# A nanobody at the surface of a DUF6974 protein

The starting design is a 112-residue nanobody with no reliably predicted way of sitting on its target, a DUF6974 domain-containing protein from Pseudomonadota. All structures and outcomes here are computed rather than measured, and real binding may differ.

Target sequence: MSDIFTSVVLVTFPSEVQYDNWLTKFKTFYNKKAIEFLSENGQISQRASRVWGDDVIRITIIWTYRDYDAYERCQKFHSQWGKVGGKYIAKASGYRGYEVWSDLDVISQG

Starting binder: EVQLVESGGGLVQAGGSLRLSCVASGITLGNGPLAWYRQPPGNERDWVATIDPDDTYYADSVKGRFTVSRDNAKNTLYLQMNSLEPEDTATYYCWDNSNVIWGQGTLVTVSS

Modelled complex:
Amino acid sequence: MSDIFTSVVLVTFPSEVQYDNWLTKFKTFYNKKAIEFLSENGQISQRASRVWGDDVIRITIIWTYRDYDAYERCQKFHSQWGKVGGKYIAKASGYRGYEVWSDLDVISQG
Amino acid sequence: EVQLVESGGGLVQAGGSLRLSCVASGITLGNGPLAWYRQPPGNERDWVATIDPDDTYYADSVKGRFTVSRDNAKNTLYLQMNSLEPEDTATYYCWDNSNVIWGQGTLVTVSS
């Protein structure tokens, strides 16, 4: 049983050029100061991965947060990225929920 | 002493114009996105406009009326506000994404 809150977004791009532009800006936006700020507000991790083996240009972005309140605090920051990055994408689909199991639960059993 | 200081707020009649300035001191404005936000009385801080090296972006409620710009030589971010409406009444804050820092705010009051 966990308060950990997870957000997963799939982002689809119309071209490699738009994906490249988006990724360059994404890396600049999420610099060290930004990541430290997000961590102080309860973000645990943020990872983006290119989907493999598909004609469609797509990435997954996965966030984890200490709890739902941390998710809400951090959304104020992430929404700023949405204003800049949104013009490069064709589509985004989001999924969110509470963590129901983690291998860390097994490791922490004493 | 790192800070962003907004100025140019005040009382203005509906239909009027104001130009806000945000001067960075002790730091250079970042090369990433810079933004203006506003907080109406008793409400949350809402996004208004963003400028990055390539483009400008605006909330729907201000498109065509507000213009964001920057002057790197003066280390300053600007917001030109035209055709002001009472709904534009708020404290306006500047934001530097690269440096993760807010300004202290300047109050704009638009009377009917």
């Amino acid at each position: 049983m966990s308060d950990i809150f997870t957000s997963v977004v799939l982002v689809t791009f119309p071209s490699e050029v738009q994906y490249d532009n988006w990724l360059t800006k994404f890396k600049t936006f999420y610099n060290k100061k930004a990541i430290e700020f997000l961590s102080e507000n309860g973000q645990i991790s943020q990872r983006a991965s290119r989907v493999w083996g598909d004609d469609v240009i797509r990435i997954t972005i996965i966030w984890t947060y200490r709890d739902y309140d941390a998710y809400e605090r951090c959304q104020k920051f992430h929404s700023q990225w949405g204003k800049v990055g949104g013009k490069y994408i064709a589509k985004a689909s989001g999924y969110r929920g509470y963590e129901v199991w983690s291998d860390l639960d097994v490791i922490s059993q004493g | 002493e790192v800070q962003l200081v907004e100025s140019g707020g005040g009382l203005v009649q509906a239909g009027g114009s104001l130009r806000l300035s945000c001067v960075a001191s002790g730091i250079t404005l970042g090369n990433g996105p810079l933004a203006w936000y506003r907080q109406p009385p008793g409400n949350e801080r809402d996004w208004v406009a963003t400028i990055d090296p390539d483009d400008t972006y605006y909330a729907d409620s201000v498109k065509g009326r507000f213009t964001v710009s920057r002057d790197n030589a003066k280390n300053t971010l600007y917001l030109q506000m035209n055709s002001l409406e009472p709904e534009d009444t708020a404290t306006y804050y500047c934001w530097d994404n690269s440096n993760v820092i807010w300004g202290q705010g300047t109050l704009v009051t638009v009377s009917s």

Numbering runs sequentially along each chain and follows no antibody scheme. Each variant mutates the best binder so far, called the reference, and is compared with it.

## The CDR3 and CDR1 loops

The first variant is p.Trp95Tyr + p.Val100Leu, both in CDR3, where neither original residue has dependable contacts. Carrying this pair, the nanobody is predicted to be a weaker binder than the reference. Its placement remains uncertain, so contacts cannot explain the result, and the starting design stays.

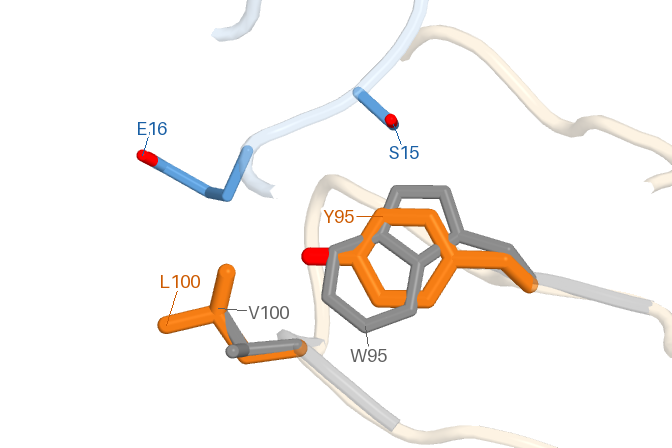
Close-up of p.Trp95Tyr + p.Val100Leu with target Ser15 and Glu16, the old binder laid onto the new pose (old side chains gray, new ones orange, target residues blue). Here and below, any dashes link polar atoms that lie close in one sampled model; the text goes by what most predictions agree on, which may be fewer bonds.

Next, p.Pro33Phe + p.Ser98Gln changes CDR1 and CDR3, again at residues with no assignable partners. The pair pushes predicted binding sharply upward and becomes the reference. The binder now has a defined seat: Phe33 rests against target Lys25, Thr28, Phe29 and Val84, and the Gln98 backbone hydrogen-bonds to target Asn31. A large ring bridging two helical stretches plausibly anchors the complex, although this variant cannot divide the credit between the mutations.

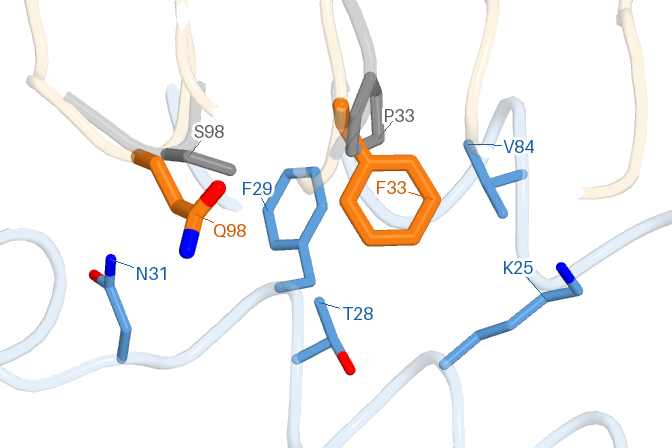
Close-up of p.Pro33Phe + p.Ser98Gln with target Lys25, Thr28, Phe29, Asn31 and Val84.

In p.Phe33Leu + p.Thr56Ala, that ring is replaced along with CDR2's Thr56, which grazes target Lys87. The modelled complex appears far less stable than the reference, and the pair is dropped. Leu33 reaches only target Phe29 and Val84, Ala56 has no lasting contact, and binder Asp55 loses its hydrogen bond to target Tyr88. Leucine may be too small to span the site, though Ala56 could also contribute.

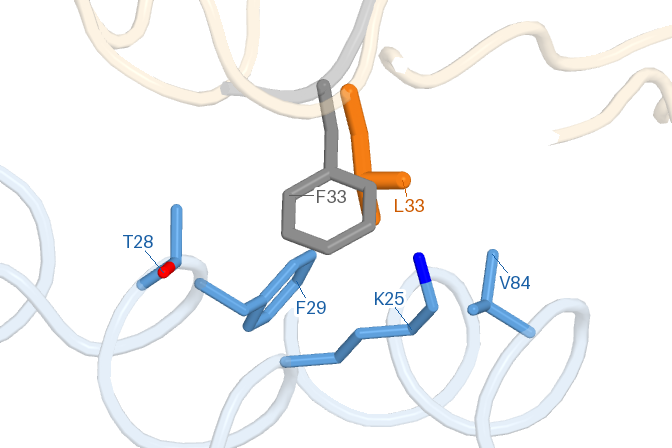
Close-up of p.Phe33Leu with target Lys25, Thr28, Phe29 and Val84.

## Around target Val84, Lys25 and Lys33

The mutation p.Thr50Ser removes a methyl group from a CDR2 residue lying against target Val84. In this binder, it leaves predicted binding about the same, so Thr50 stays. Ser50 only brushes that valine, while binder Gln98 gains a hydrogen bond to the backbone of target Thr28. Either the methyl matters little or the new bond offsets its loss.

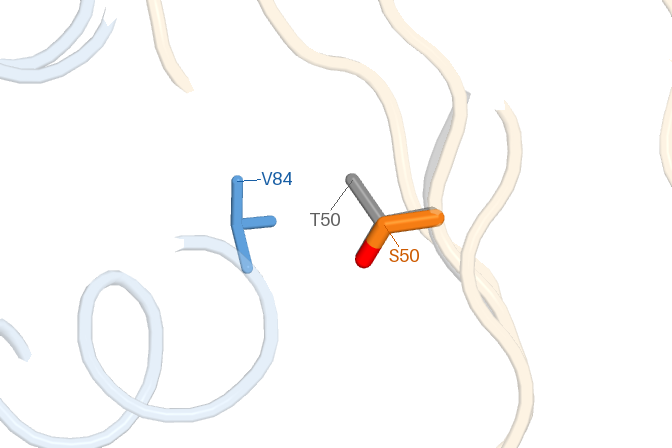
Close-up of p.Thr50Ser with target Val84.

The pair p.Asp54Thr + p.Val100Leu alters an aspartate salt-bridged to target Lys25 and a valine touching target Lys33 and Phe37. After these mutations, the computed affinity is higher, and both are carried forward. Thr54 hydrogen-bonds to target Lys25, and Leu100 extends the valine's contacts to target Phe77, which binder Trp95 stops touching. The backbone of binder Thr56 also gains a hydrogen bond to target Lys87. The longer leucine may fill the aromatic patch better, but Thr54 could share the credit.

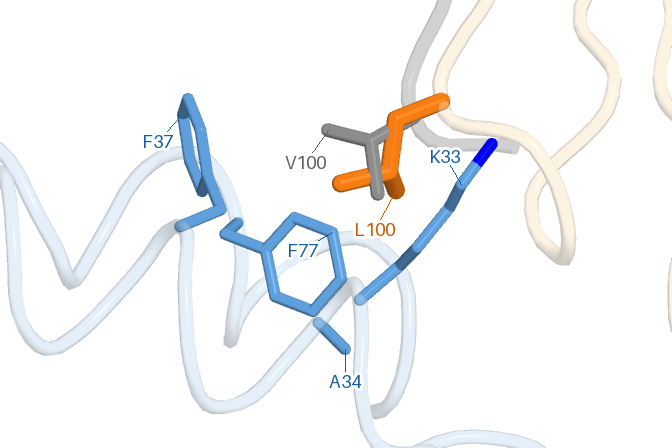
Close-up of p.Val100Leu with target Lys33, Ala34, Phe37 and Phe77.

With p.Thr50Asp + p.Asp52Thr, a negative charge moves along CDR2. In the reference, Thr50 meets target Val84 and Asp52 forms a salt bridge with target Lys25. This variant is expected to be a much weaker binder and is set aside. It has no dependable placement, perhaps because it both removes a salt bridge and puts a carboxylate, which is costly to strip of water, beside a nonpolar side chain.

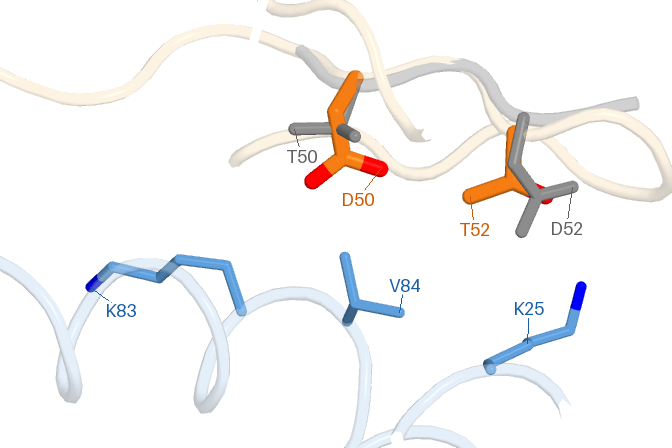
Close-up of p.Thr50Asp + p.Asp52Thr, laid onto the earlier pose, with target Lys25, Lys83 and Val84.

In CDR3, p.Asn99Asp adds a charge to a residue that only skims target Lys33. Basically, it moves predicted binding nowhere, and Asn99 is retained. Asp99 does form a salt bridge with that lysine, but such pairs often gain little when water already solvates both charges well, which may be the case here.

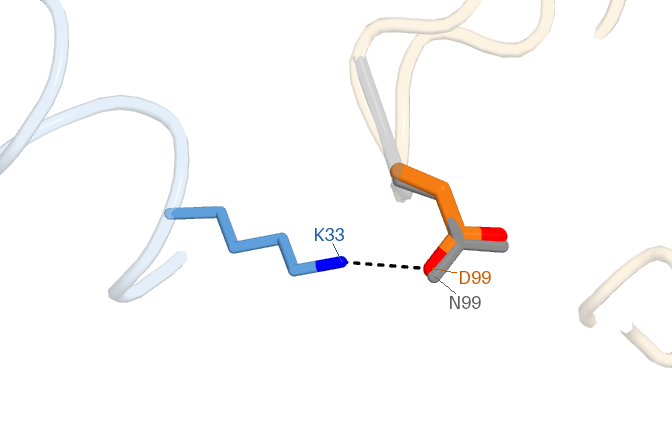
Close-up of p.Asn99Asp with target Lys33.

## Where CDR1 and CDR2 meet the helices

The variant p.Phe33Ile + p.Thr50Asn changes two neighbours of target Val84, with Phe33 also covering target Lys25, Thr28 and Phe29. The computed complex appears much less stable, so the reference stands. No trustworthy arrangement emerges. Branched isoleucine may be a poor substitute for a flat ring, and asparagine may be too polar beside the valine, but their effects cannot be separated.

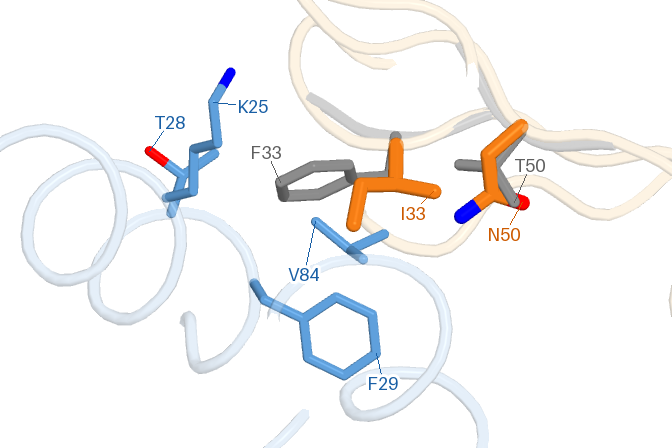
Close-up of p.Phe33Ile + p.Thr50Asn, laid onto the earlier pose, with target Lys25, Thr28, Phe29 and Val84.

In p.Phe33Tyr + p.Asp55Asn, the same ring gains a hydroxyl and Asp55 loses its charge. That aspartate lies against target Lys87, forms a salt bridge with it and hydrogen-bonds to target Tyr88. In this binder, the pair greatly reduces predicted binding and is discarded. The binder's position again becomes uncertain. A buried hydroxyl, the missing salt bridge or both could be responsible.

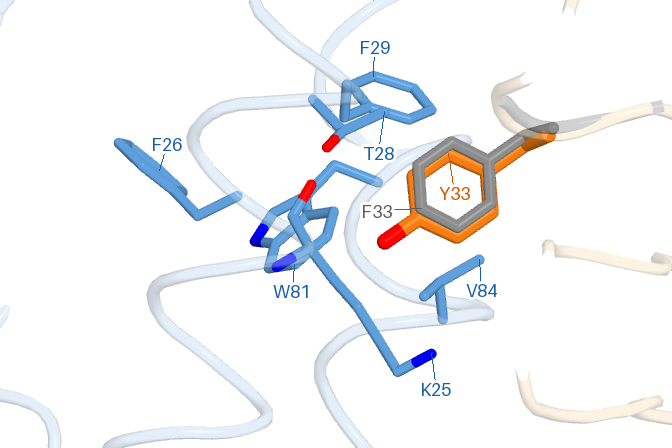
Close-up of p.Phe33Tyr, laid onto the earlier pose, with target Lys25, Phe26, Thr28, Phe29, Trp81 and Val84.

The mutation p.Tyr57Pro replaces a CDR2 tyrosine that covers target Val84, Lys87 and Tyr88 and hydrogen-bonds to target Lys25 and Tyr88. Afterwards, the modelled affinity is far lower, so Tyr57 stays. Pro57 touches only target Lys25, and the interface shifts. Binder Phe33 leaves target Lys25 and Thr28, and binder Thr50 leaves target Val84. Binder framework residues Tyr37, Asp46 and Trp47 instead engage the target's Gln80 backbone, Lys83 and Val84, respectively. Losing the ring and constraining the backbone probably unseats the loops, and the new contacts do not seem to compensate.

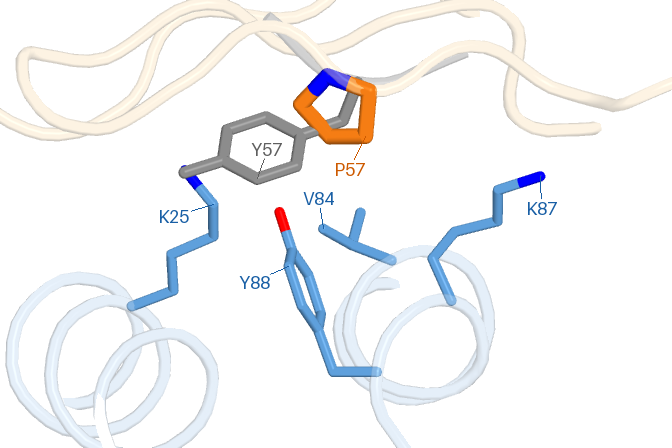
Close-up of p.Tyr57Pro, the old binder laid onto the new pose, with target Lys25, Val84, Lys87 and Tyr88.

With p.Phe33Trp, the ring facing target Lys25, Thr28, Phe29 and Val84 grows larger. Carrying it, the nanobody is predicted to bind about as well as the reference, which keeps Phe33. Trp33 retains those neighbours, now meeting target Thr28 through a hydrogen bond, and also reaches target Trp81. However, binder Thr56 loses its backbone bond to target Lys87. The site seems to accept a bigger aromatic group, with gains and losses roughly cancelling.

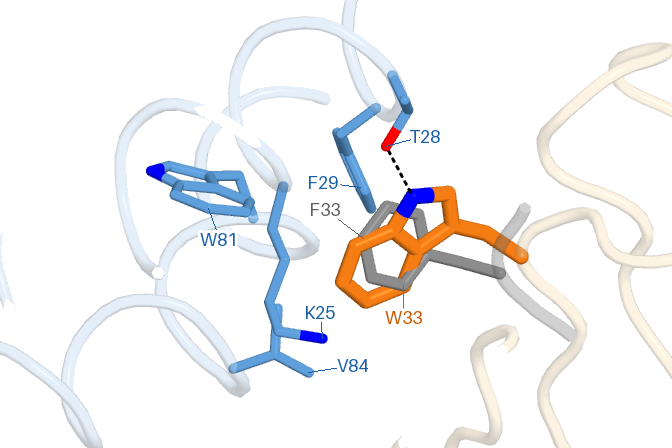
Close-up of p.Phe33Trp with target Lys25, Thr28, Phe29, Trp81 and Val84.

## CDR3 beside target Gln80, Phe37 and Phe77

The mutation p.Trp95Tyr exchanges a ring that leans on target Gln80 and hydrogen-bonds to it. It pushes predicted binding upward and joins the reference. Tyr95 keeps both interactions, while target Lys33 trades its contact with binder Leu100 for a hydrogen bond to binder Asn99. The smaller ring may let CDR3 settle more comfortably. Tyr95 and Leu100 were unfavorable together in the starting design, so their value apparently depends on the rest of the binder being seated.

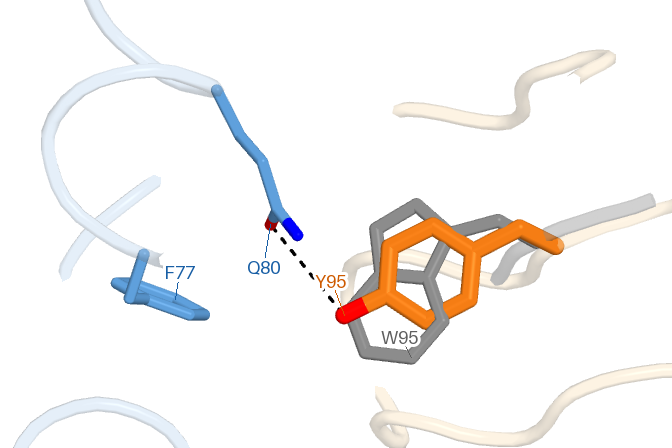
Close-up of p.Trp95Tyr with target Phe77 and Gln80.

Next, p.Tyr95Trp + p.Leu100Lys restores the tryptophan beside target Gln80 and replaces the leucine lying on target Phe37 and Phe77. The modelled complex appears far less stable, and neither change is kept. The binder can no longer be placed reliably. Since the previous reference sat in a defined position with Trp95, Lys100 is the likelier cause: it brings a positive charge to a hydrophobic patch near target Lys33.

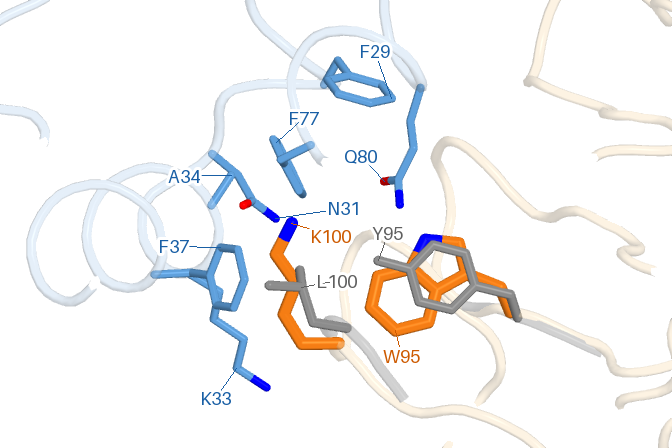
Close-up of p.Tyr95Trp + p.Leu100Lys, laid onto the earlier pose, with target residues including Lys33, Phe37, Phe77 and Gln80.

The pair p.Gln98Ser + p.Leu100Val brings back two starting residues. In the reference, Gln98 hydrogen-bonds to the backbone of target Thr28 and, through its own backbone, to target Asn31, while Leu100 touches target Phe37 and Phe77. In this binder, the pair reduces computed binding and is dropped. Ser98 keeps only the bond to target Asn31, and Val100 touches target Lys33, Phe37 and Phe77. In CDR2, Asp55 gains a salt bridge to target Lys25, but target Lys87 loses its packing with binder Asp55 and its bond to the backbone of binder Thr56. Shortening either side chain may therefore shift the whole binder.

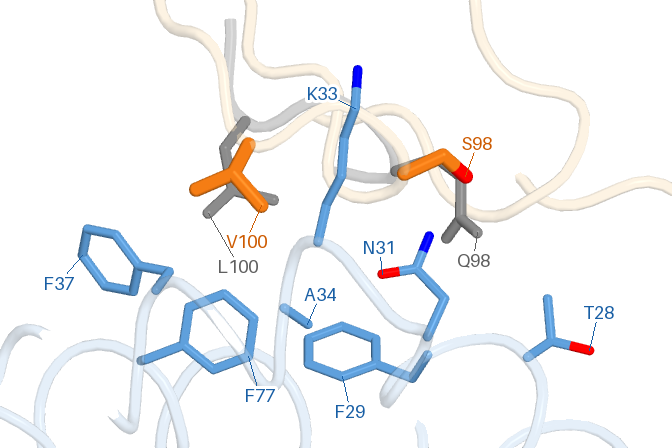
Close-up of p.Gln98Ser + p.Leu100Val with target residues including Thr28, Asn31, Lys33, Phe37 and Phe77.

On its own, p.Leu100Val shortens the side chain facing target Phe37 and Phe77. After this mutation, the predicted affinity is lower, so Leu100 remains. Val100 touches target Lys33 and Phe37 but misses Phe77, and the same CDR2 changes recur. This isolates a preference for leucine. Because valine does reach target Phe77 in the preceding variant, the advantage probably involves how leucine positions the binder, beyond that one contact.

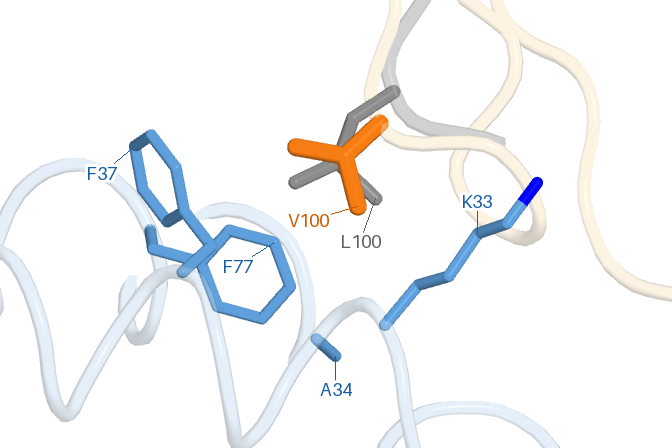
Close-up of p.Leu100Val with target Lys33, Ala34, Phe37 and Phe77.

## CDR2 along target Lys87 and Tyr88

The variant p.Thr56Glu + p.Tyr57Gln alters adjacent residues. The Thr56 backbone bonds to target Lys87, while Tyr57 covers target Val84, Lys87 and Tyr88 and hydrogen-bonds to that tyrosine. Carrying both mutations, the nanobody is expected to be a far weaker binder, and the reference stands. Glu56 finds no steady partner, and Gln57 touches only target Lys87. Binder Gln98 also loses its bond to target Thr28, while binder Leu100 picks up target Lys33. As with proline, losing the ring is a plausible cause, though Glu56 may contribute.

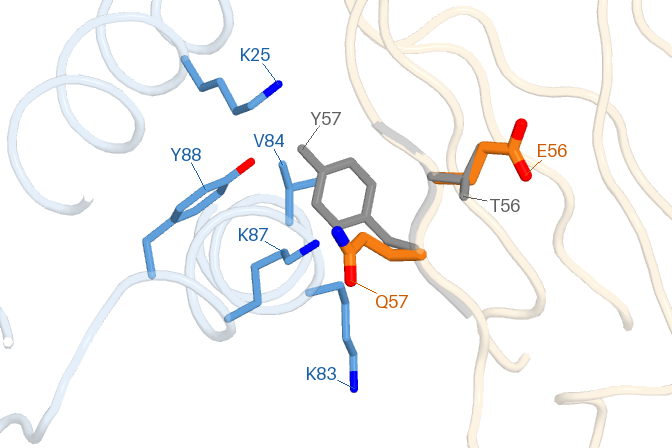
Close-up of p.Thr56Glu + p.Tyr57Gln with target Lys25, Lys83, Val84, Lys87 and Tyr88.

In p.Tyr57Phe + p.Asn97Phe, the tyrosine bonded to target Tyr88 loses its hydroxyl, and a ring replaces CDR3's Asn97, which touches target Phe29 and hydrogen-bonds to target Gln80. The pair pushes predicted binding downward and is not kept. Phe57 preserves the tyrosine's packing and Phe97 lies against target Phe29 and Gln80, but both hydrogen bonds disappear. Binder Tyr95 also loses its bond to target Gln80, and target Lys87 loses its packing with binder Asp55 and its bond to binder Thr56. Nonpolar contact seems not to replace these polar links, though neither mutation can be blamed alone.

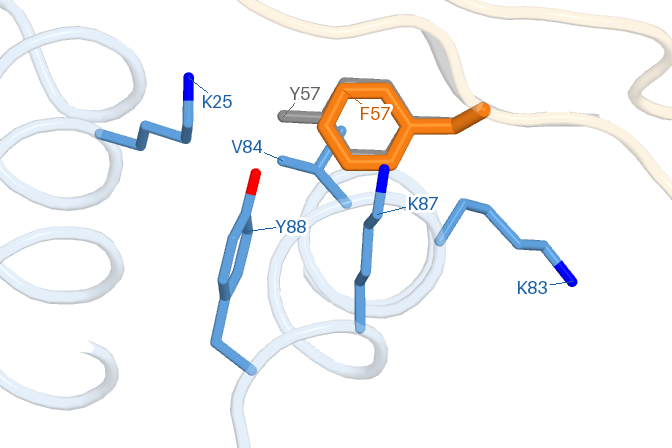
Close-up of p.Tyr57Phe with target Lys25, Lys83, Val84, Lys87 and Tyr88.

## The whole interface

The best design overall carries p.Pro33Phe + p.Asp54Thr + p.Trp95Tyr + p.Ser98Gln + p.Val100Leu. It is predicted to bind far better than the start, and its interface is modelled with confidence.

Final binder: EVQLVESGGGLVQAGGSLRLSCVASGITLGNGFLAWYRQPPGNERDWVATIDPTDTYYADSVKGRFTVSRDNAKNTLYLQMNSLEPEDTATYYCYDNQNLIWGQGTLVTVSS

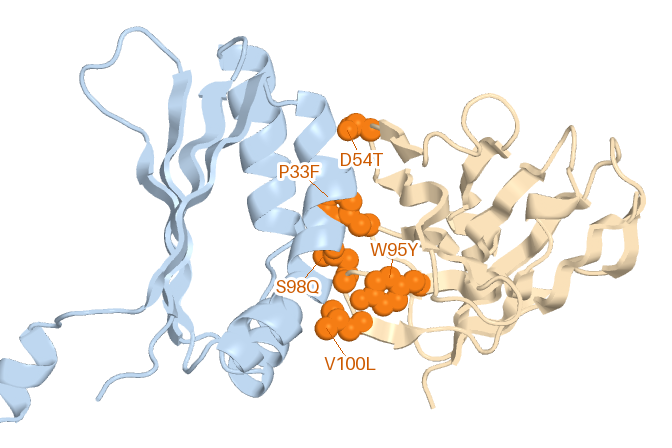
The whole final complex, with the target pale blue, the binder pale orange and side chains that differ from the start as orange spheres.

The predictions favor aromatic rings at binder positions 33 and 57, both next to target Val84. Position 33 takes phenylalanine or tryptophan to span target Lys25, Thr28 and Phe29, and position 57 suits tyrosine, which both packs and hydrogen-bonds at target Tyr88. In CDR3, single mutations support leucine over valine at 100, against target Phe37 and Phe77, and tyrosine over tryptophan at 95, beside target Gln80.

Around these, the favored design keeps polar partners: Asp52 and Asp55 for target Lys25 and Lys87, Thr54 for target Lys25, Asn97 for target Gln80, and Gln98 for target Thr28 and Asn31. Their individual worth is less certain, since each is changed only alongside another residue. Position 50 accepts threonine or serine, and an extra salt bridge from position 99 brings no predicted gain.

The predictions argue most directly against proline at 57, and against valine or lysine at 100. Paired mutations also advise caution with leucine, isoleucine or tyrosine at 33, aspartate or asparagine at 50, glutamine at 57, and any change that removes the charges at 52 and 55 or trades the hydrogen bonds at 57 and 97 for packing alone.